# Fitting a nanobody to a stress-responsive A/B barrel domain

The target is a stress-responsive A/B barrel domain from Gammaproteobacteria. The site is a largely helical patch of its surface, with acidic residues at one end and a run of mostly nonpolar side chains beyond them.

Target sequence: MMKHIVLLQFKESLTAQEIKEAFILLEGLGKTIPQIKSFKCGKYDSNEGMNHGFEYGFEIEFDNAEDRDIYLFHPDHVAVAGKVIPLLKNGTDSLMAFDYDPTKGL

The binder is a nanobody of 122 residues, numbered sequentially rather than by an antibody scheme.

Starting design: QVQLQESGGGLVQAGGSLRLSCAASGNISGITREGWYRQAPGKEREFVAGITRSGRLVYADSVKGRFTISRDNAKNTVYLQMNSLKPEDTAVYYCAVVIIEKGGKLGLYFYWGQGTQVTVSS

The predicted pose of the binder on its target:
Amino acid sequence: MMKHIVLLQFKESLTAQEIKEAFILLEGLGKTIPQIKSFKCGKYDSNEGMNHGFEYGFEIEFDNAEDRDIYLFHPDHVAVAGKVIPLLKNGTDSLMAFDYDPTKGL
Amino acid sequence: QVQLQESGGGLVQAGGSLRLSCAASGNISGITREGWYRQAPGKEREFVAGITRSGRLVYADSVKGRFTISRDNAKNTVYLQMNSLKPEDTAVYYCAVVIIEKGGKLGLYFYWGQGTQVTVSS
């Protein structure tokens, strides 16, 4: 199993509706990319305030690392990511990706 | 402005081999992914094999064990060695790179080669 976690910091000028539309595009990838086994997303919700400006995130589950890599190369993923990246406050500095296999531990 | 030049396509019998080459020139800074895609008539373009920025090799399930991707950094050239070819491998093969910027605009942008025909006869 492979978890792909992405945290995003959008430009302050974006409306809640524009952000929602970006996540609709990301979720829609599951219709054309069979390696995507699960997609979940949401807004930061913690009293700790340790999110460093990353107010939104999503999580994708793959069967393995090879399926995650096939997703990264998929033309539909590249197209959607190319629409989302320009919405970010500081380009790729406003995107944090964290991938791990939760069955392997440490 | 990246230019990609493919070569090595052709006609081969099933079970045979071909080696495709893709030479990259121009501004290659910012490449995040490079690899090969293919498109058979009436089908969508599909991923075949790729190399990540860190050098990890990635293969579609349909070609794993038969195809090998490699890179010659001195020549900025990516190769696809195709062994044990099947009629189902018949397609136009495209070299591609993905770059994080185009004309000062951040994003992810494909740059494609012209394509080279691979035909595998039964």

All structures and binding effects here come from computation, not experiment.

At the outset, the binder's R33, F47, T52 and V58 gather around the target's F73. Its CDR3 residues V98, L108 and F110 cover the target's V78, and its K64 forms a salt bridge with the target's E66. Each variant is built on the best design so far, the incumbent, and compared with it.

## 1. T32I

Is the T32I variant likely to gain or lose affinity? Likely neither; predicted affinity holds. Neither threonine nor isoleucine at this CDR1 position keeps steady contact with the target, so the extra nonpolar surface presumably has nothing to cover. The binder's L108 slips off target V78 and its F110 off target P75, without evident cost. The starting design stays.

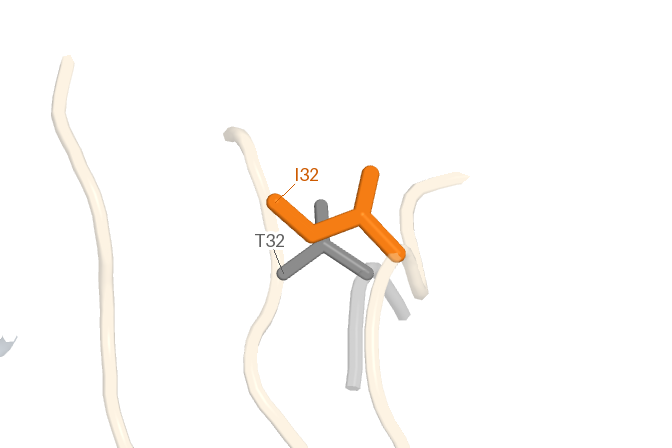
Binder mutation T32I has no target residue near enough to draw; close-ups show old side chains in gray, new ones in orange and target residues in blue. These views use one predicted model apiece and draw its polar contacts as dashes; only those that persist from model to model count as bonds in the text.

## 2. I51L, V58I and G107A

What do I51L, V58I and G107A together do to the interaction? They loosen it greatly in the model. In CDR2, position 51 only grazes target F73 before and after, while I58 keeps target D69 and F73 but loses I70. In CDR3, alanine gives up the glycine's faint contact with target G82, I85 and P86. The binder's W112 gains target P75. The loss cannot be assigned to one mutation, and all three are dropped.

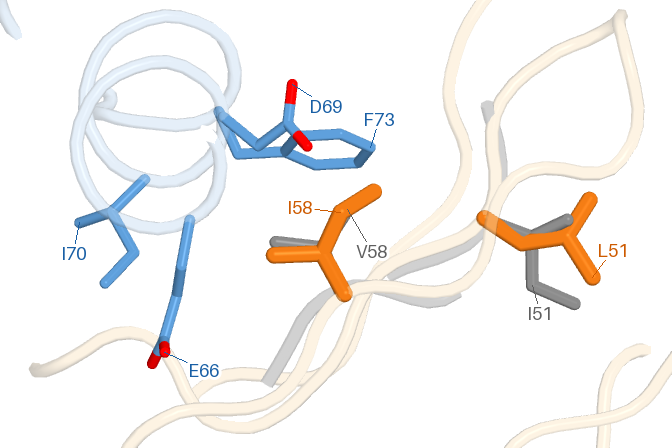
Binder mutations V58I and I51L, with target E66, D69, I70 and F73.

## 3. I51Q, T52K and F110L

Would a variant with I51Q, T52K and F110L be preferred? No, the incumbent is predicted to bind better. Q51 still just brushes target F73. K52, in CDR2, stays against F73 and forms a salt bridge with target D69, but brings its positive charge near target R68. L110 holds target P75 and loses V78, while the binder's W112 gains P75. A new salt bridge evidently does not guarantee a better design, and the set is discarded.

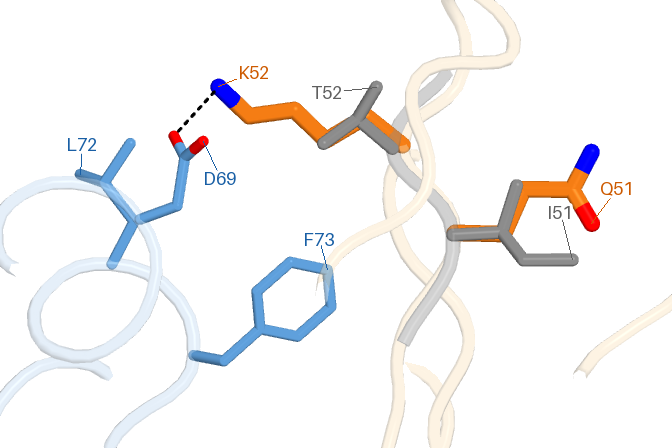
Binder mutations T52K and I51Q, with target D69, L72 and F73.

## 4. F110M

Which direction does predicted binding move with F110M? Upward. Methionine covers target P75 and V78 just as phenylalanine does, and its flexible chain may fit them more comfortably than a rigid ring. Nearby, the binder's W112 gains target P75 and its L106 replaces L108 on target I85, although its V58 loses target I70. This variant becomes the incumbent.

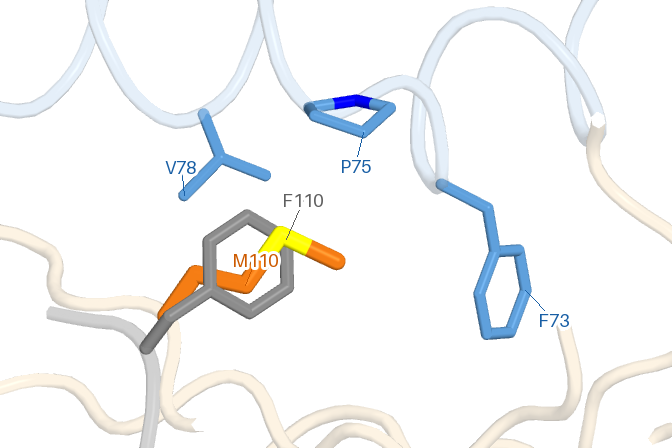
Binder mutation F110M, with target F73, P75 and V78.

## 5. T52Q

Does binding go down after the T52Q mutation? No, it is predicted to go up. Threonine only rests against target F73. Glutamine keeps that contact and reaches far enough to hydrogen-bond with target D69, while the binder's R33 settles onto target L72. A neutral hydrogen-bond donor plausibly suits a spot with both the acidic D69 and the basic R68 nearby. Q52 is carried forward.

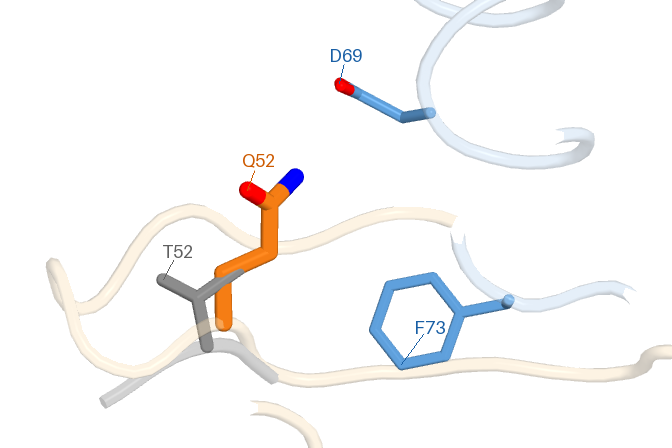
Binder mutation T52Q, with target D69 and F73.

## 6. V58I

Is the V58I variant worse at binding than the incumbent? Yes, it is predicted to be worse. Both side chains lie against target D69 and F73, so the contacts do not explain the drop. Isoleucine's extra carbon may simply be awkward here. This mutation could have contributed to the loss in variant 2, and valine stays.

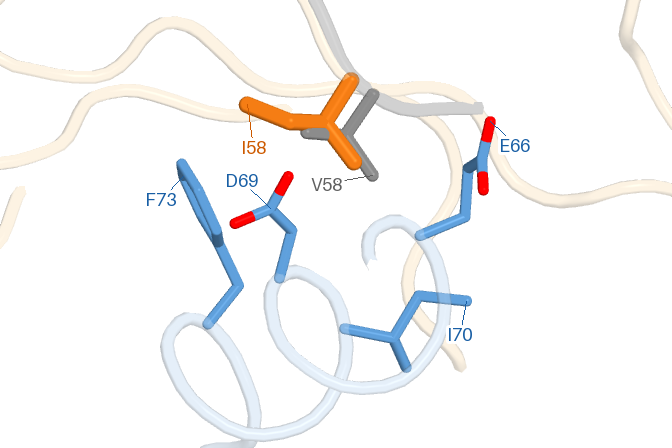
Binder mutation V58I, with target E66, D69, I70 and F73.

## 7. I51P, R56P and G107Q

Is a variant with I51P, R56P and G107Q likely to gain or lose affinity? It is likely to lose a great deal. In the incumbent, I51 and G107 only skim the target, while R56 in CDR2 forms a salt bridge with target D69, close to R68. The variant has no reliably modelled binding arrangement, so its contacts are unknown. Proline restricts the backbone and cannot form that salt bridge, so CDR2 may be disrupted, but no mutation is isolated. None is kept.

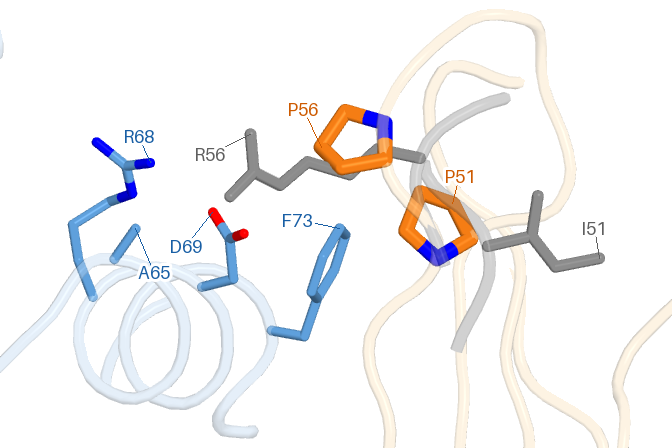
Binder mutations R56P and I51P, with target A65, R68, D69 and F73.

## 8. I100L

What does I100L do to the interaction? It is predicted to loosen it. Isoleucine in CDR3 sits against target T92, whereas leucine hardly reaches it. The binder's R33 also loses its packing on target L72, though its L108 regains target I85. The two isomers differ in where they branch, so shape seems to matter here. I100 remains.

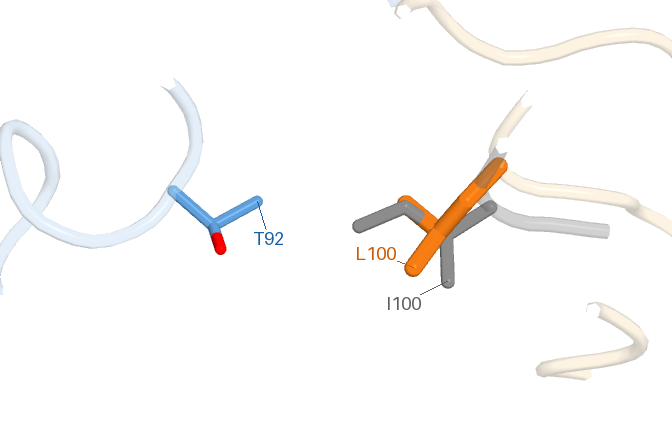
Binder mutation I100L, with target T92.

## 9. Q52E

Would the Q52E variant be preferred? No, the incumbent binds better in the model. Glutamate has nearly the shape of glutamine and still lies on target F73, but the hydrogen bond to target D69 gives way to neighbouring negative charges. That repulsion is the likely cost. Again the binder's R33 loses packing on target L72 and its L108 gains target I85. Q52 stays.

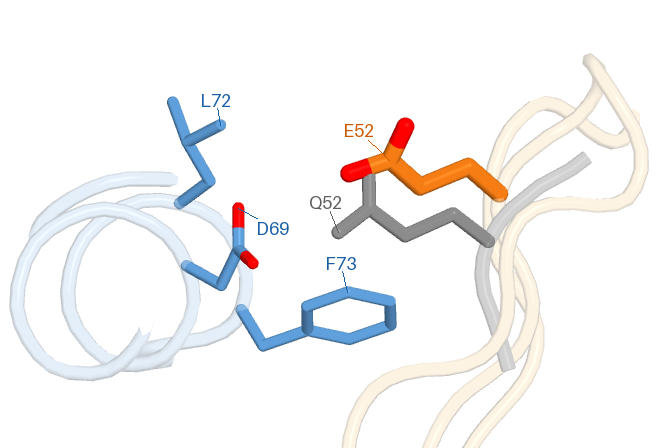
Binder mutation Q52E, with target D69, L72 and F73.

## 10. M110R

Which direction does predicted binding move with M110R? Sharply downward. Arginine still lies across target P75 and V78, but probably pays for holding a charge against such a nonpolar surface. Elsewhere, the binder's V58 replaces F47 on target I70, its L108 replaces L106 on target I85, and its R33 loses packing on target L72. Methionine is retained.

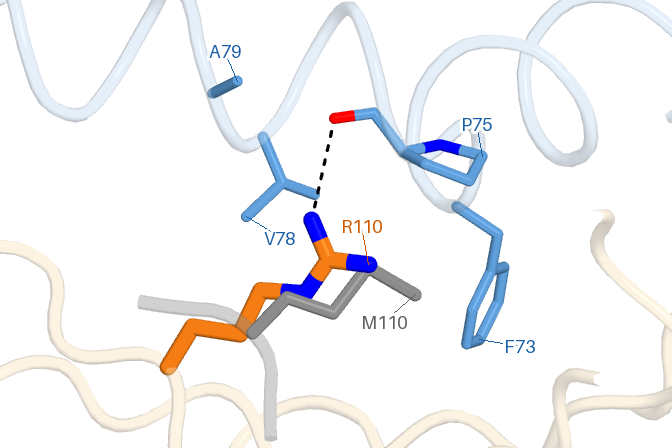
Binder mutation M110R, with target F73, P75, V78 and A79.

## 11. E34T and V98I

Does binding go down after E34T and V98I? No, it is predicted to rise. Position 34 in CDR1 loses its charge but remains at the fringe of target F73. In CDR3, the larger I98 keeps target V78 and now reaches F73 too. The added packing is an appealing explanation, though removing the glutamate could also help. Both mutations enter the incumbent.

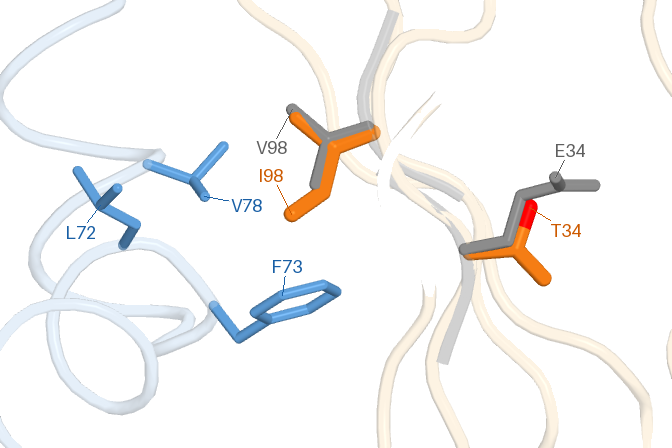
Binder mutations V98I and E34T, with target L72, F73 and V78.

## 12. L57I, G104P and L106V

Is a variant with L57I, G104P and L106V worse at binding? No, it is predicted to be better. Positions 57 in CDR2 and 104 in CDR3 have no lasting target contact in either form. Position 106 moves from target I85 to P86, and the binder's V58 gains target E66. Proline might stiffen CDR3 usefully, but the three effects cannot be separated. All are carried forward.

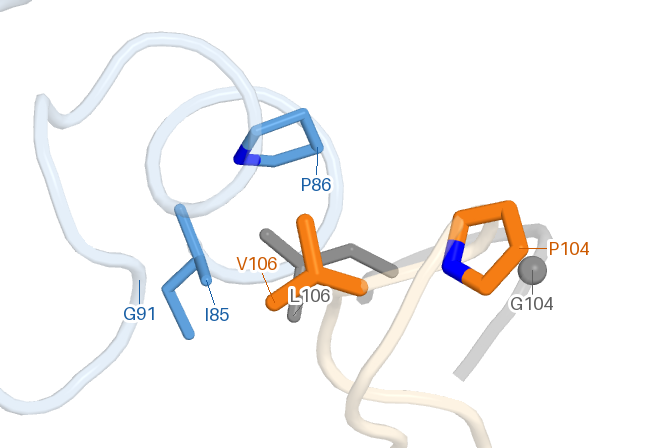
Binder mutations L106V and G104P, with target I85, P86 and G91.

## 13. G50I

Is the G50I variant likely to gain or lose affinity? It is likely to lose heavily. Glycine in CDR2 scarcely meets target F73, while isoleucine presses against it. However, the binder's Q52 loses F73, and its R33 loses both its packing on target L72 and its hydrogen bond to that residue's backbone. The glycine apparently leaves room that the target's ring needs, and it is kept.

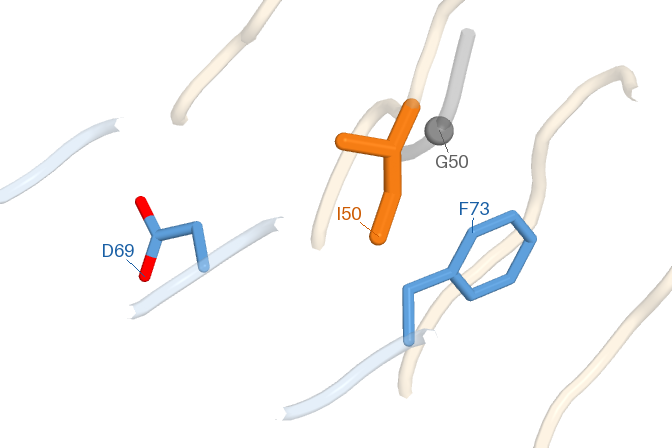
Binder mutation G50I, with target D69 and F73.

## 14. G107T

What does G107T do to the interaction? Nothing notable; the predicted interaction holds. Glycine only brushes target I85, whereas threonine hydrogen-bonds to the backbone of target G82. The binder's K105 gains target P86 and its V106 gains target I85 and G91, while its L108 loses target A81. These changes may offset each other, and the incumbent keeps its glycine.

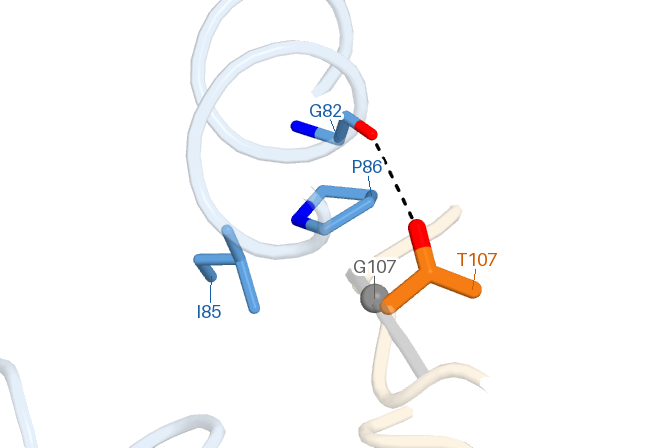
Binder mutation G107T, with target G82, I85 and P86.

## 15. L108N

Would the L108N variant be preferred? No, the incumbent is expected to bind better. Leucine in CDR3 covers target V78 and A81. Asparagine keeps A81 but exchanges packing on V78 for a hydrogen bond to its backbone. That bond probably does not repay the lost nonpolar contact, since an amide must give up water to form it. L108 stays.

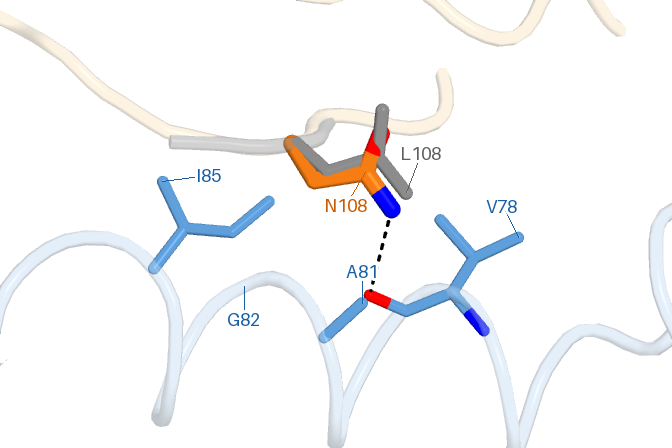
Binder mutation L108N, with target V78, A81, G82 and I85.

## 16. M110D

Which direction does predicted binding move with M110D? Downward. The short aspartate keeps target V78 but no longer reaches P75. Together with the arginine result, this suggests that the patch disfavors charge of either sign. The incumbent keeps M110.

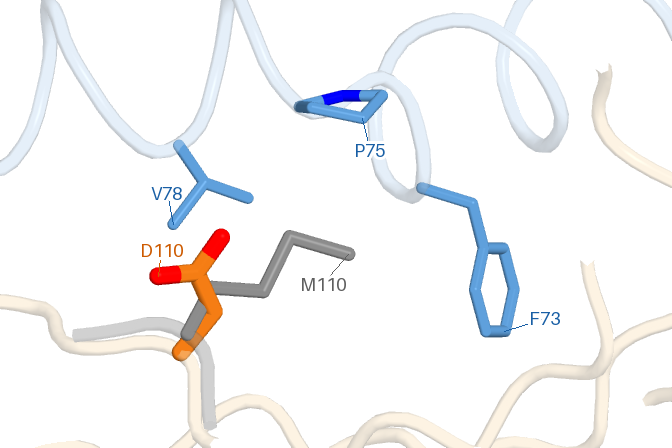
Binder mutation M110D, with target F73, P75 and V78.

## 17. T34S

Does binding go down after T34S? No, it stays level in the prediction. Both residues make only glancing contact with target F73, so threonine's methyl group seems to contribute little. With nothing gained, T34 remains.

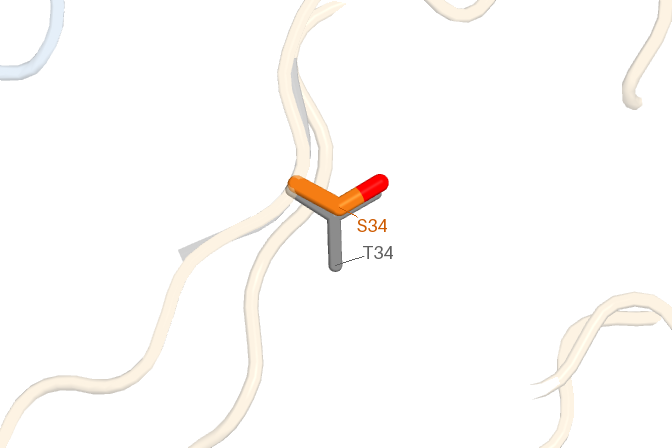
Binder mutation T34S, with no target residue near enough to draw.

## 18. R33E, R56L and M110I

Is a variant with R33E, R56L and M110I worse at binding? Yes, far worse in the model. E33 keeps target F73 but loses both the packing and the backbone hydrogen bond at target L72. L56 cannot form the salt bridge with target D69, and I110 holds target V78 without P75. The binder's Q52 also loses its hydrogen bond to D69, its V58 leaves target E66, and its I98 leaves F73. With so much changing, no single mutation can be blamed, and none is adopted.

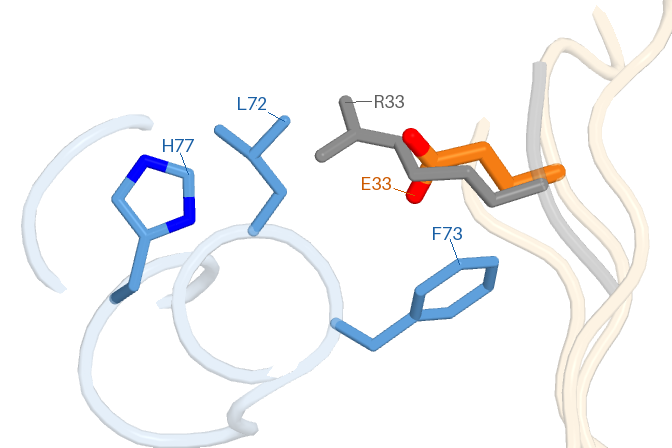
Binder mutation R33E, with target L72, F73 and H77.

## The best design and what the target wants

The best design is variant 12, which carries E34T, T52Q, L57I, V98I, G104P, L106V and F110M. It is predicted to bind far better than the starting design, and its interface is modelled with confidence.

Final design: QVQLQESGGGLVQAGGSLRLSCAASGNISGITRTGWYRQAPGKEREFVAGIQRSGRIVYADSVKGRFTISRDNAKNTVYLQMNSLKPEDTAVYYCAVIIIEKGPKVGLYMYWGQGTQVTVSS

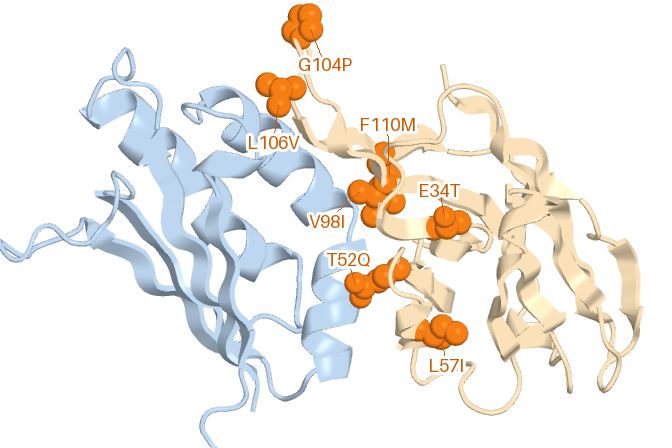
The final complex, with the target in pale blue, the binder in pale orange and side chains that differ from the start as orange spheres.

The predictions favor a close fit around target F73, supplied by the binder's R33, F47, Q52, V58 and I98. The binder's R33 and Y37 also hydrogen-bond to the target backbone at L72 and F73. Extra bulk here needs care: glycine is favored over isoleucine at binder position 50, and valine over isoleucine at 58.

At the target's acidic end, the favored design offers a neutral donor, Q52, to target D69, along with salt bridges from R56 to D69 and from K64 to E66. An acidic residue at binder position 52 is best avoided.

Across target P75, V78 and A81, the predictions favor nonpolar side chains: methionine at binder position 110 and leucine at 108, supported by W112. Farther along, the binder's V106 meets target P86, and isoleucine is preferred to leucine at position 100. Binder positions 32, 34 and 107 tolerate the modest changes tried there alone. The main things to avoid are charge at position 110, trading nonpolar packing for a hydrogen bond at 108, and crowding the target's F73.